Scientist: The target is a bacterial thioredoxin family protein: MVKTLSTMLPLKTPLPGFQLPDAVTGTVFSTEQLPQDHGVVVMFICNHCPYVIHLQDALTRFVQEHVRAPVSFVAVNSNDVDKYPQDGPEHMKTLAEELNWNFPFCLDEDQQLAKTFQAACTPDFFVFNQDKTLYYRGQFDASRPKNDEPITGNDLRDALTRMLAGEPSPQEQTPSMGCNIKWKEGNAPSYFPAG

The starting design is an 89-residue minibinder: HLLTRADRREFDRLRARFLEQARRGDSRAALQRTADELAEILKEDAFTLREYFDFYTDPDDFSVENAEKFAESIARLADQAFERALARQ

Predicted structure:
Amino acid sequence: MVKTLSTMLPLKTPLPGFQLPDAVTGTVFSTEQLPQDHGVVVMFICNHCPYVIHLQDALTRFVQEHVRAPVSFVAVNSNDVDKYPQDGPEHMKTLAEELNWNFPFCLDEDQQLAKTFQAACTPDFFVFNQDKTLYYRGQFDASRPKNDEPITGNDLRDALTRMLAGEPSPQEQTPSMGCNIKWKEGNAPSYFPAG
Amino acid sequence: HLLTRADRREFDRLRARFLEQARRGDSRAALQRTADELAEILKEDAFTLREYFDFYTDPDDFSVENAEKFAESIARLADQAFERALARQ
């Protein structure tokens, strides 16, 4: 694994339209299903990454805290699931059941959604406001599996609170840190650092 | 290729050896050799196992506690690999 920082996609980028299989329901998720008056959190995660495993319980509680807020959550796995079978859709469904996730957990099999987001690592968080333009991208918090920082979700929480209050995007946004996205042979994008 | 009961017994033995090596202060190179043997047993999960080794035994922040987290992580990985092998029978 290569410790990787997120690329910090430019603010105000429109939410891309996409349709991907949702491992939780076995059906296709479409961005057209999202409520028009909601903000949207898109999060790139995978099952095997220690940075993601570190946050899983807190992320579950974080989503539950926002169940009545005008915000929709969508998780995306963009890893090569043939090379990393622990990340495969059967294990995605099992994980979501274990954690009681009720939001889509989509498989980006051809990795095109990750390329559109310029995504580089898991976890990585992208917050689109109610107008569906990028408001925040960066870390959940400063906690890492090997540091002493508490798991609070405070970076993401501050972004959502400010967004819902109608405030401008925070000036300071800290890149997420995690495992590099596992690109299929020959599919690594030009923005991905050479190994 | 399917994991066998003999593969699981050897995996468990090598995992115990890794923990003993870490607790007595063996070098990272010695730990890496044992991790490579563990990865060879798991075949299709070898990449994940090696990533866990690199993550938990990073020379800049190595500790016995982190080596124990590695050993715990690969026990879980082996459980999943064995489950897949059984499902394929």

Where do they meet?

Colleague: Binder helix 3 lies across the target's M1, H48, P50, Y51, K83 and Y84, and reaches its P145, K146 and K182. Helix 4 meets the target around P85, Q86 and H91. All structures and effects on binding here come from computation, and none is measured.

Scientist: Call the best design so far the template. The first changes to it are E20R, F47E and Q80A. F47 rests against target K83 and Y84, Q80 hydrogen-bonds to target Q86 and touches H91, and E20 has no stable contact. What happens?

Colleague: The combination is predicted to be helpful and becomes the template. E47 forms a salt bridge with target K83, A80 only grazes target H91, and R20 finds no partner. Binder T48 takes over the hydrogen bond to target Q86, while binder E51 loses one to target H48. The new charge pair may contribute, but no change is tested alone.

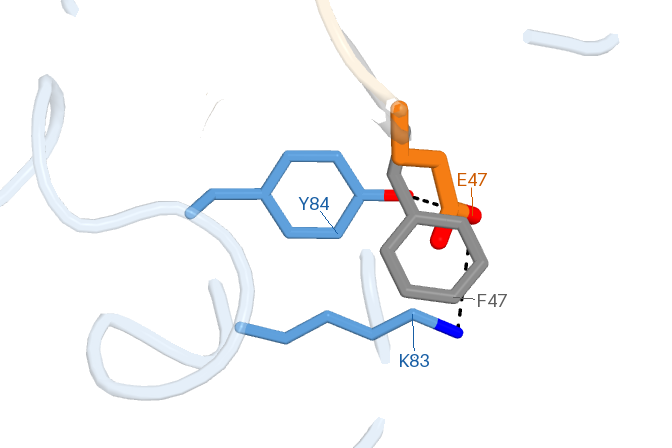
F47E is shown with the old side chain in gray, the new one in orange, and target K83 and Y84 in blue. In every panel, a dashed line is a polar contact in that particular model; the discussion ignores those that don't recur across predictions.

Scientist: What about F55Y, F62G and L77R? F55 nestles among target M1, P50, Y51, P145 and K146, with a backbone hydrogen bond to K146. L77 touches target Q86, and F62 has no lasting contact.

Colleague: That is computed to be strongly unfavorable, so the template stays. The binder can no longer be placed reliably. An added hydroxyl might suit the largely nonpolar pocket poorly, or glycine might loosen the binder's loop, but both are guesses.

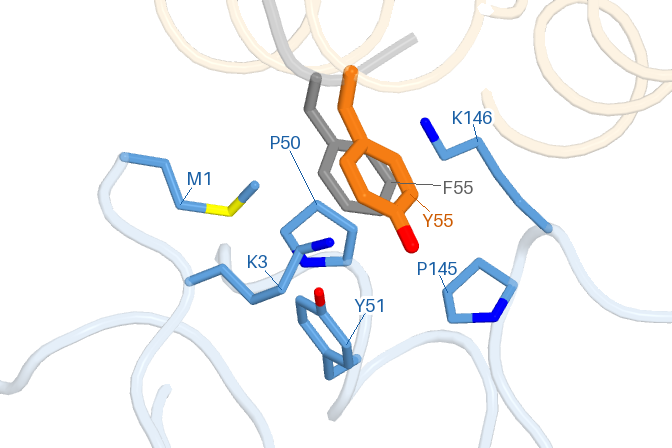
F55Y is shown with target M1, P50, Y51, P145 and K146.

Scientist: And Y52D with A80E? Y52 lies against target H48 and P50 and hydrogen-bonds to the H48 backbone, while A80 just brushes target H91.

Colleague: The pair is predicted to be harmful and is dropped. D52 hardly reaches target M1, H48 and P50. E80 now leans on target H91, and binder Y56 on target P50, but these probably cannot make up for trading a broad ring and its hydrogen bond for a short, charged side chain.

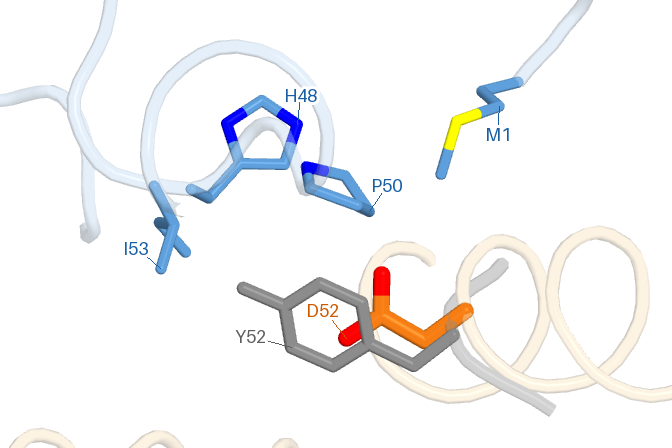
Y52D is shown with target M1, H48, P50 and I53.

Scientist: Take E51Q and D61R. Binder E51 touches target M1, hydrogen-bonds to Y84 and forms a salt bridge with K182. Binder D61 has a salt bridge with target K146.

Colleague: This design is computed to be much less favorable than the template. Q51 keeps only the contact with target M1, and R61 has no stable partner. The likely cost is losing both salt bridges: glutamine has glutamate's size without its charge, and arginine brings positive charge near a lysine.

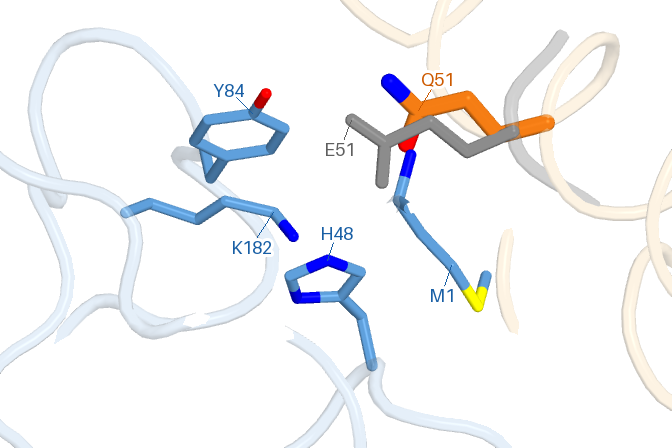
E51Q is shown with target M1, H48, Y84 and K182.

Scientist: How do T48N, E51M and T57L fare? T48 touches target H48 and hydrogen-bonds to Q86, E51 holds target M1, Y84 and K182, and T57 has no firm contact.

Colleague: They are predicted to be very harmful and are not kept. N48 preserves threonine's contacts, and L57 adds none. M51 lies against target M1 and H48 but cannot replace glutamate's polar bonds, which makes it the main suspect. Binder E44, D61 and L77 also lose packing.

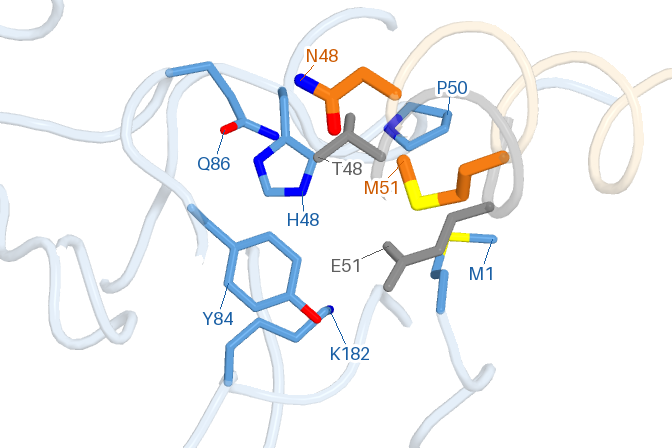
E51M and T48N are shown with target M1, H48, Y84, Q86 and K182.

Scientist: Consider E47I, A80R, A81T and R88F. E47 pairs with target K83, A80 grazes target H91, and neither A81 nor R88 has a stable contact.

Colleague: The set is computed to be favorable and becomes the template. I47 rests on target K83 and Y84, R80 forms a salt bridge with target E98, T81 brushes target Q86, and F88 has no steady partner. Binder D45 replaces T48 in hydrogen-bonding to target Q86, and binder E51 regains its bond to target H48. Nonpolar packing at 47 and the new charge pair are both plausible contributors.

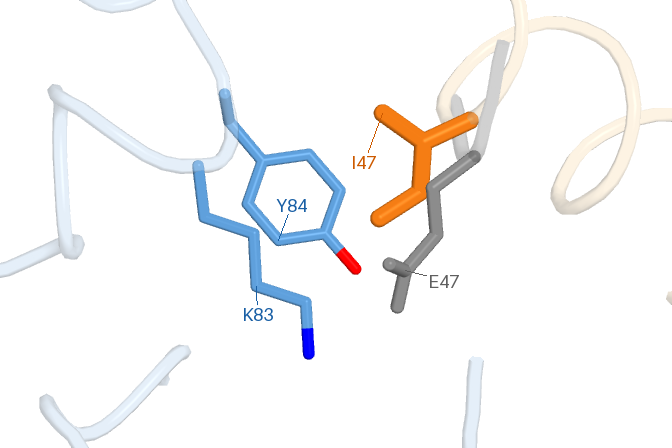
E47I is shown with target K83 and Y84.

Scientist: What of T48L, N66D and L77Q? The old residues touch target H48, K146 and Q86, respectively.

Colleague: They are predicted to be very harmful, and the template stands. L48 contacts target H48 and Q86, but D66 and Q77 scarcely reach the old partners. Binder Y56 gains a backbone hydrogen bond to target K146, yet binder D61 loses its salt bridge there, and E51 its bond to target H48. The damage may be spread over several sites. Notice that an acid placed near a lysine need not pair with it.

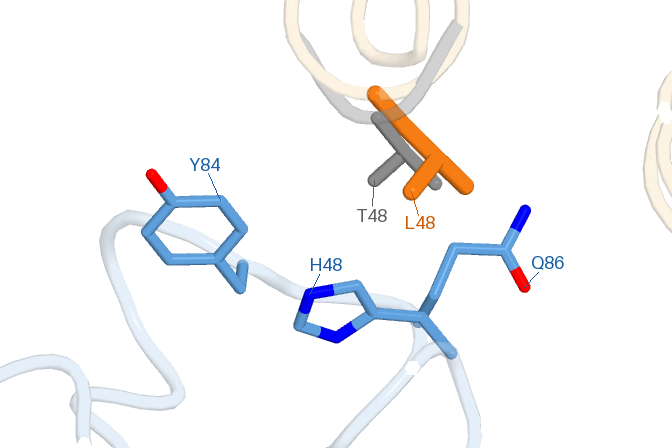
T48L is shown with target H48, Y84 and Q86.

Scientist: Suppose the changes are E51P and R80H. E51 now engages target M1, H48, Y84 and K182, and R80 pairs with target E98.

Colleague: That is computed to be strongly unfavorable and is discarded. No dependable binding arrangement emerges. Proline removes the carboxylate and lacks the backbone NH that a helix uses, so it may distort helix 3. Histidine, shorter and mostly neutral, is also an unlikely substitute for arginine in a salt bridge.

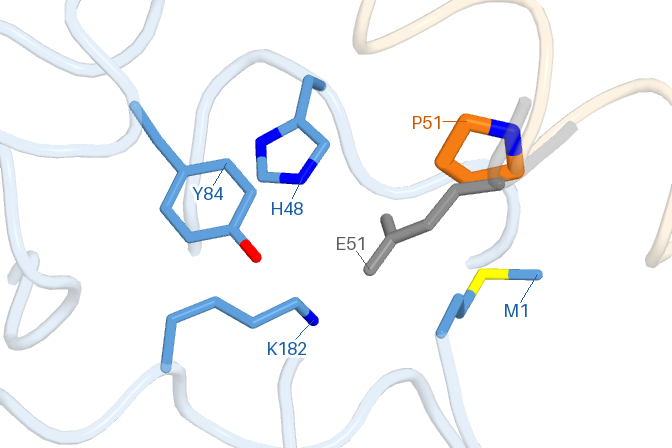
E51P is shown with target M1, H48, Y84 and K182.

Scientist: And E51M with N66D? E51 has those same partners, and N66 sits against target K146.

Colleague: The pair is predicted to be very harmful, leaving the template in place. M51 touches target M1 and H48 without polar bonds, D66 only skims target K146, and binder D45 lets go of target Q86. Losing glutamate's network is a likely cause, though N66D has now appeared in two much poorer designs and may share the blame.

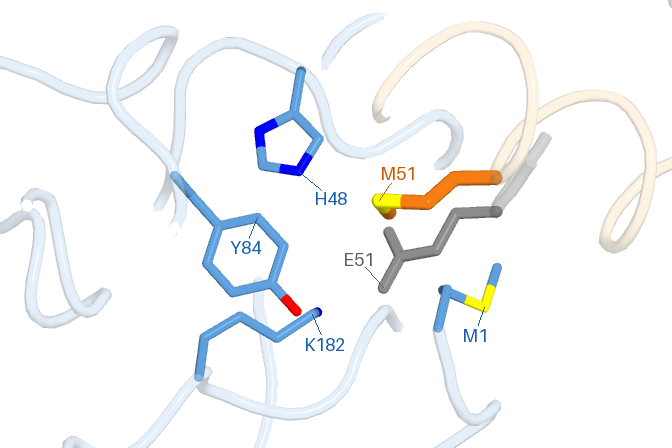
E51M is shown with target M1, H48, Y84 and K182.

Scientist: What do E44D and F70Y do? E44, in a loop, touches target P85, and F70, in helix 4, has no lasting contact.

Colleague: They are predicted to be helpful, and both enter the template. D44 only grazes target K83 and P85, while Y70 settles against target K146. Binder R80 now hydrogen-bonds to the backbone of target N47 and touches I53. Binder T81 gains a backbone hydrogen bond to target Q86 as L77 leaves it. The benefit may come from better seating of helix 4.

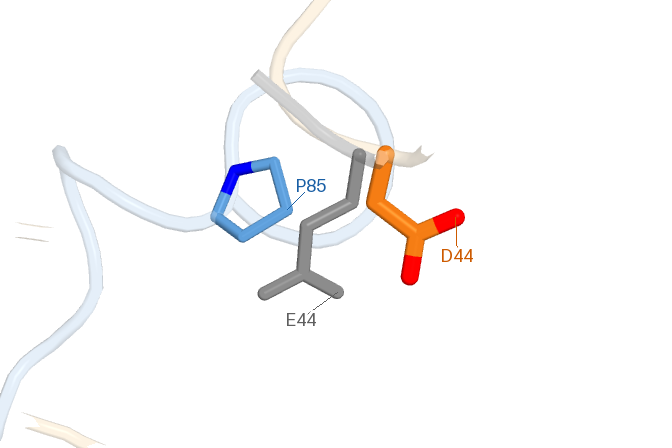
E44D is shown with target P85.

Scientist: How about F55W and T81S? F55 occupies the pocket of target M1, P50, Y51, P145 and K146, and T81 has that backbone bond to target Q86.

Colleague: The design is computed to be strongly unfavorable and is set aside. Yet W55 keeps the same partners, and S81 hydrogen-bonds to target Q86, so their own contacts don't explain it. The larger ring may disturb its neighbors, since binder Y56 and D61 lose packing against target K146, and E51 loses its bond to target H48.

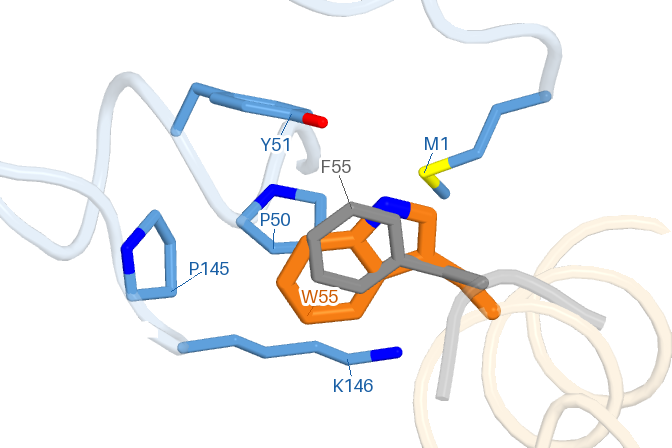
F55W is shown with target M1, P50, Y51, P145 and K146.

Scientist: Take T4S, T48N and V64D. Of the old residues, only T48 steadily touches the target, at H48.

Colleague: These are predicted to be harmless but bring no clear gain, so the template stays. N48 still touches target H48, and S4 and D64 have no stable contacts. That tolerance suggests asparagine is not the main problem in the earlier design combining it with E51M.

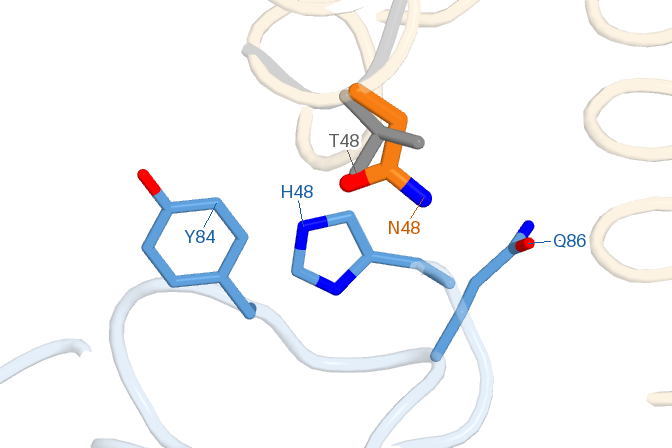
T48N is shown with target H48, Y84 and Q86.

Scientist: What about D45W and F88T? D45 hydrogen-bonds to target Q86, and in this template F88 lies on target E90, H91 and T94.

Colleague: They are predicted to be very harmful and are dropped. W45 presses against target H48 and Q86 without the hydrogen bond, and T88 loses contact. The binder shifts, and its E51 loses the bonds to target H48 and K182. Tryptophan's bulk may displace helix 3, while threonine probably cannot cover the surface that phenylalanine does.

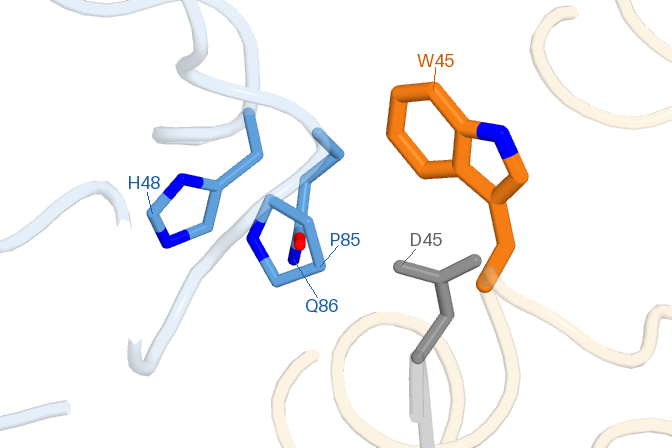
D45W is shown with target H48, P85 and Q86.

Scientist: Consider Y52A, F55R and Y56I. Y52 holds target H48 and P50, F55 fills its pocket, and Y56 leans on target K146.

Colleague: The set is computed to be strongly unfavorable and is not kept. The binder's position is too uncertain to read contacts from. Removing these rings presumably strips helix 3 of much of its packing surface, while offering a charge to a mostly nonpolar pocket.

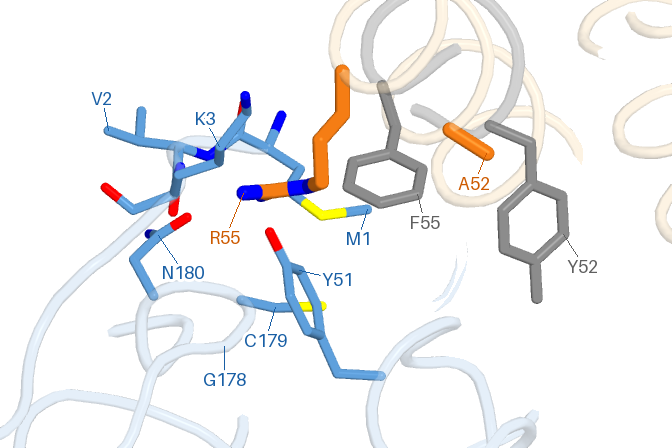
F55R and Y52A are laid onto the template's pose, with target M1, V2, K3, Y51, G178, C179 and N180 drawn.

Scientist: And I47F, S73E, R80E and T81I? I47 touches target K83 and Y84, R80 engages target N47 and I53, T81 bonds to target Q86, and S73 has no firm contact.

Colleague: That is predicted to be harmful, so the template holds. F47 keeps isoleucine's partners, E73 and E80 have none, and I81 merely brushes target Q86. Binder F88 also slips off target T94. Lost contacts along helix 4 are the likeliest explanation.

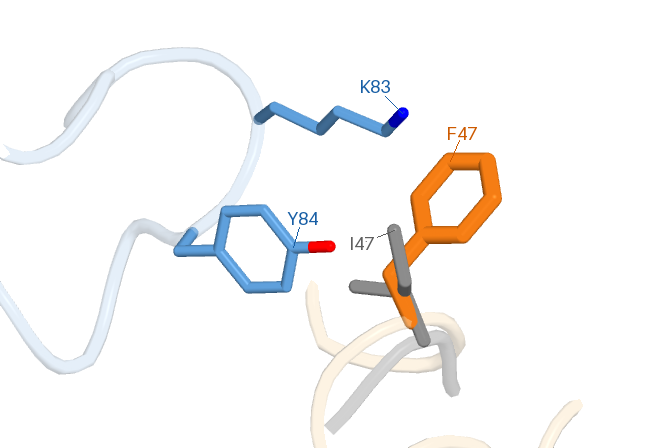
I47F is shown with target K83 and Y84.

Scientist: Which design is best overall?

Colleague: The template carrying E20R, E44D, F47I, F70Y, Q80R, A81T and R88F. It is computed to be far more favorable than the start, with a confidently predicted interface. Its sequence is: HLLTRADRREFDRLRARFLRQARRGDSRAALQRTADELAEILKDDAITLREYFDFYTDPDDFSVENAEKYAESIARLADRTFERALAFQ

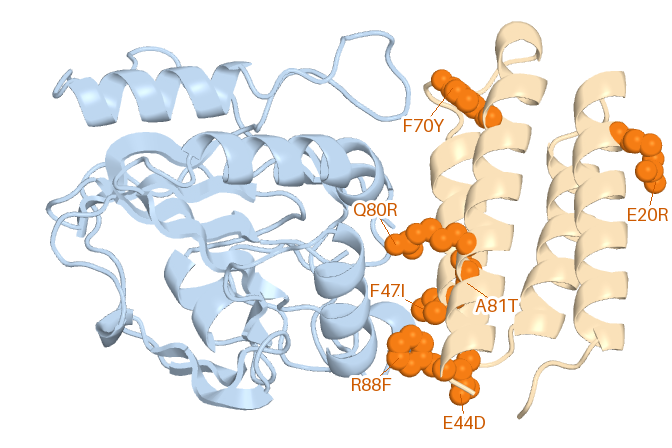
The final complex shows the target in pale blue, the binder in pale orange, and side chains that differ from the start as orange spheres.

Scientist: So what does this target want from a binder?

Colleague: The changes come in groups, so individual preferences are inferences. On helix 3, the predictions favor glutamate at 51 for target H48, Y84 and K182, tyrosine at 52 for target H48 and P50, and phenylalanine at 55 for the pocket around target P50 and P145. Beside these, they favor a small hydrogen-bonding residue like D45 at target Q86, and a compact nonpolar one like I47 on target K83 and Y84. Position 48 accepts threonine or asparagine.

Further out, they favor surrounding target K146 with the acid D61 and the rings of Y56 and Y70. On helix 4, a long, basic R80 reaches target N47 and I53, K69 and R84 pair with target D148 and E98, and aromatic F88 covers target E90, H91 and T94.

The predictions argue against removing the acid at 51 or 61, shrinking 52, or replacing F55, even with another aromatic residue. They also suggest avoiding bulk at 45 and acids at 66 or 80.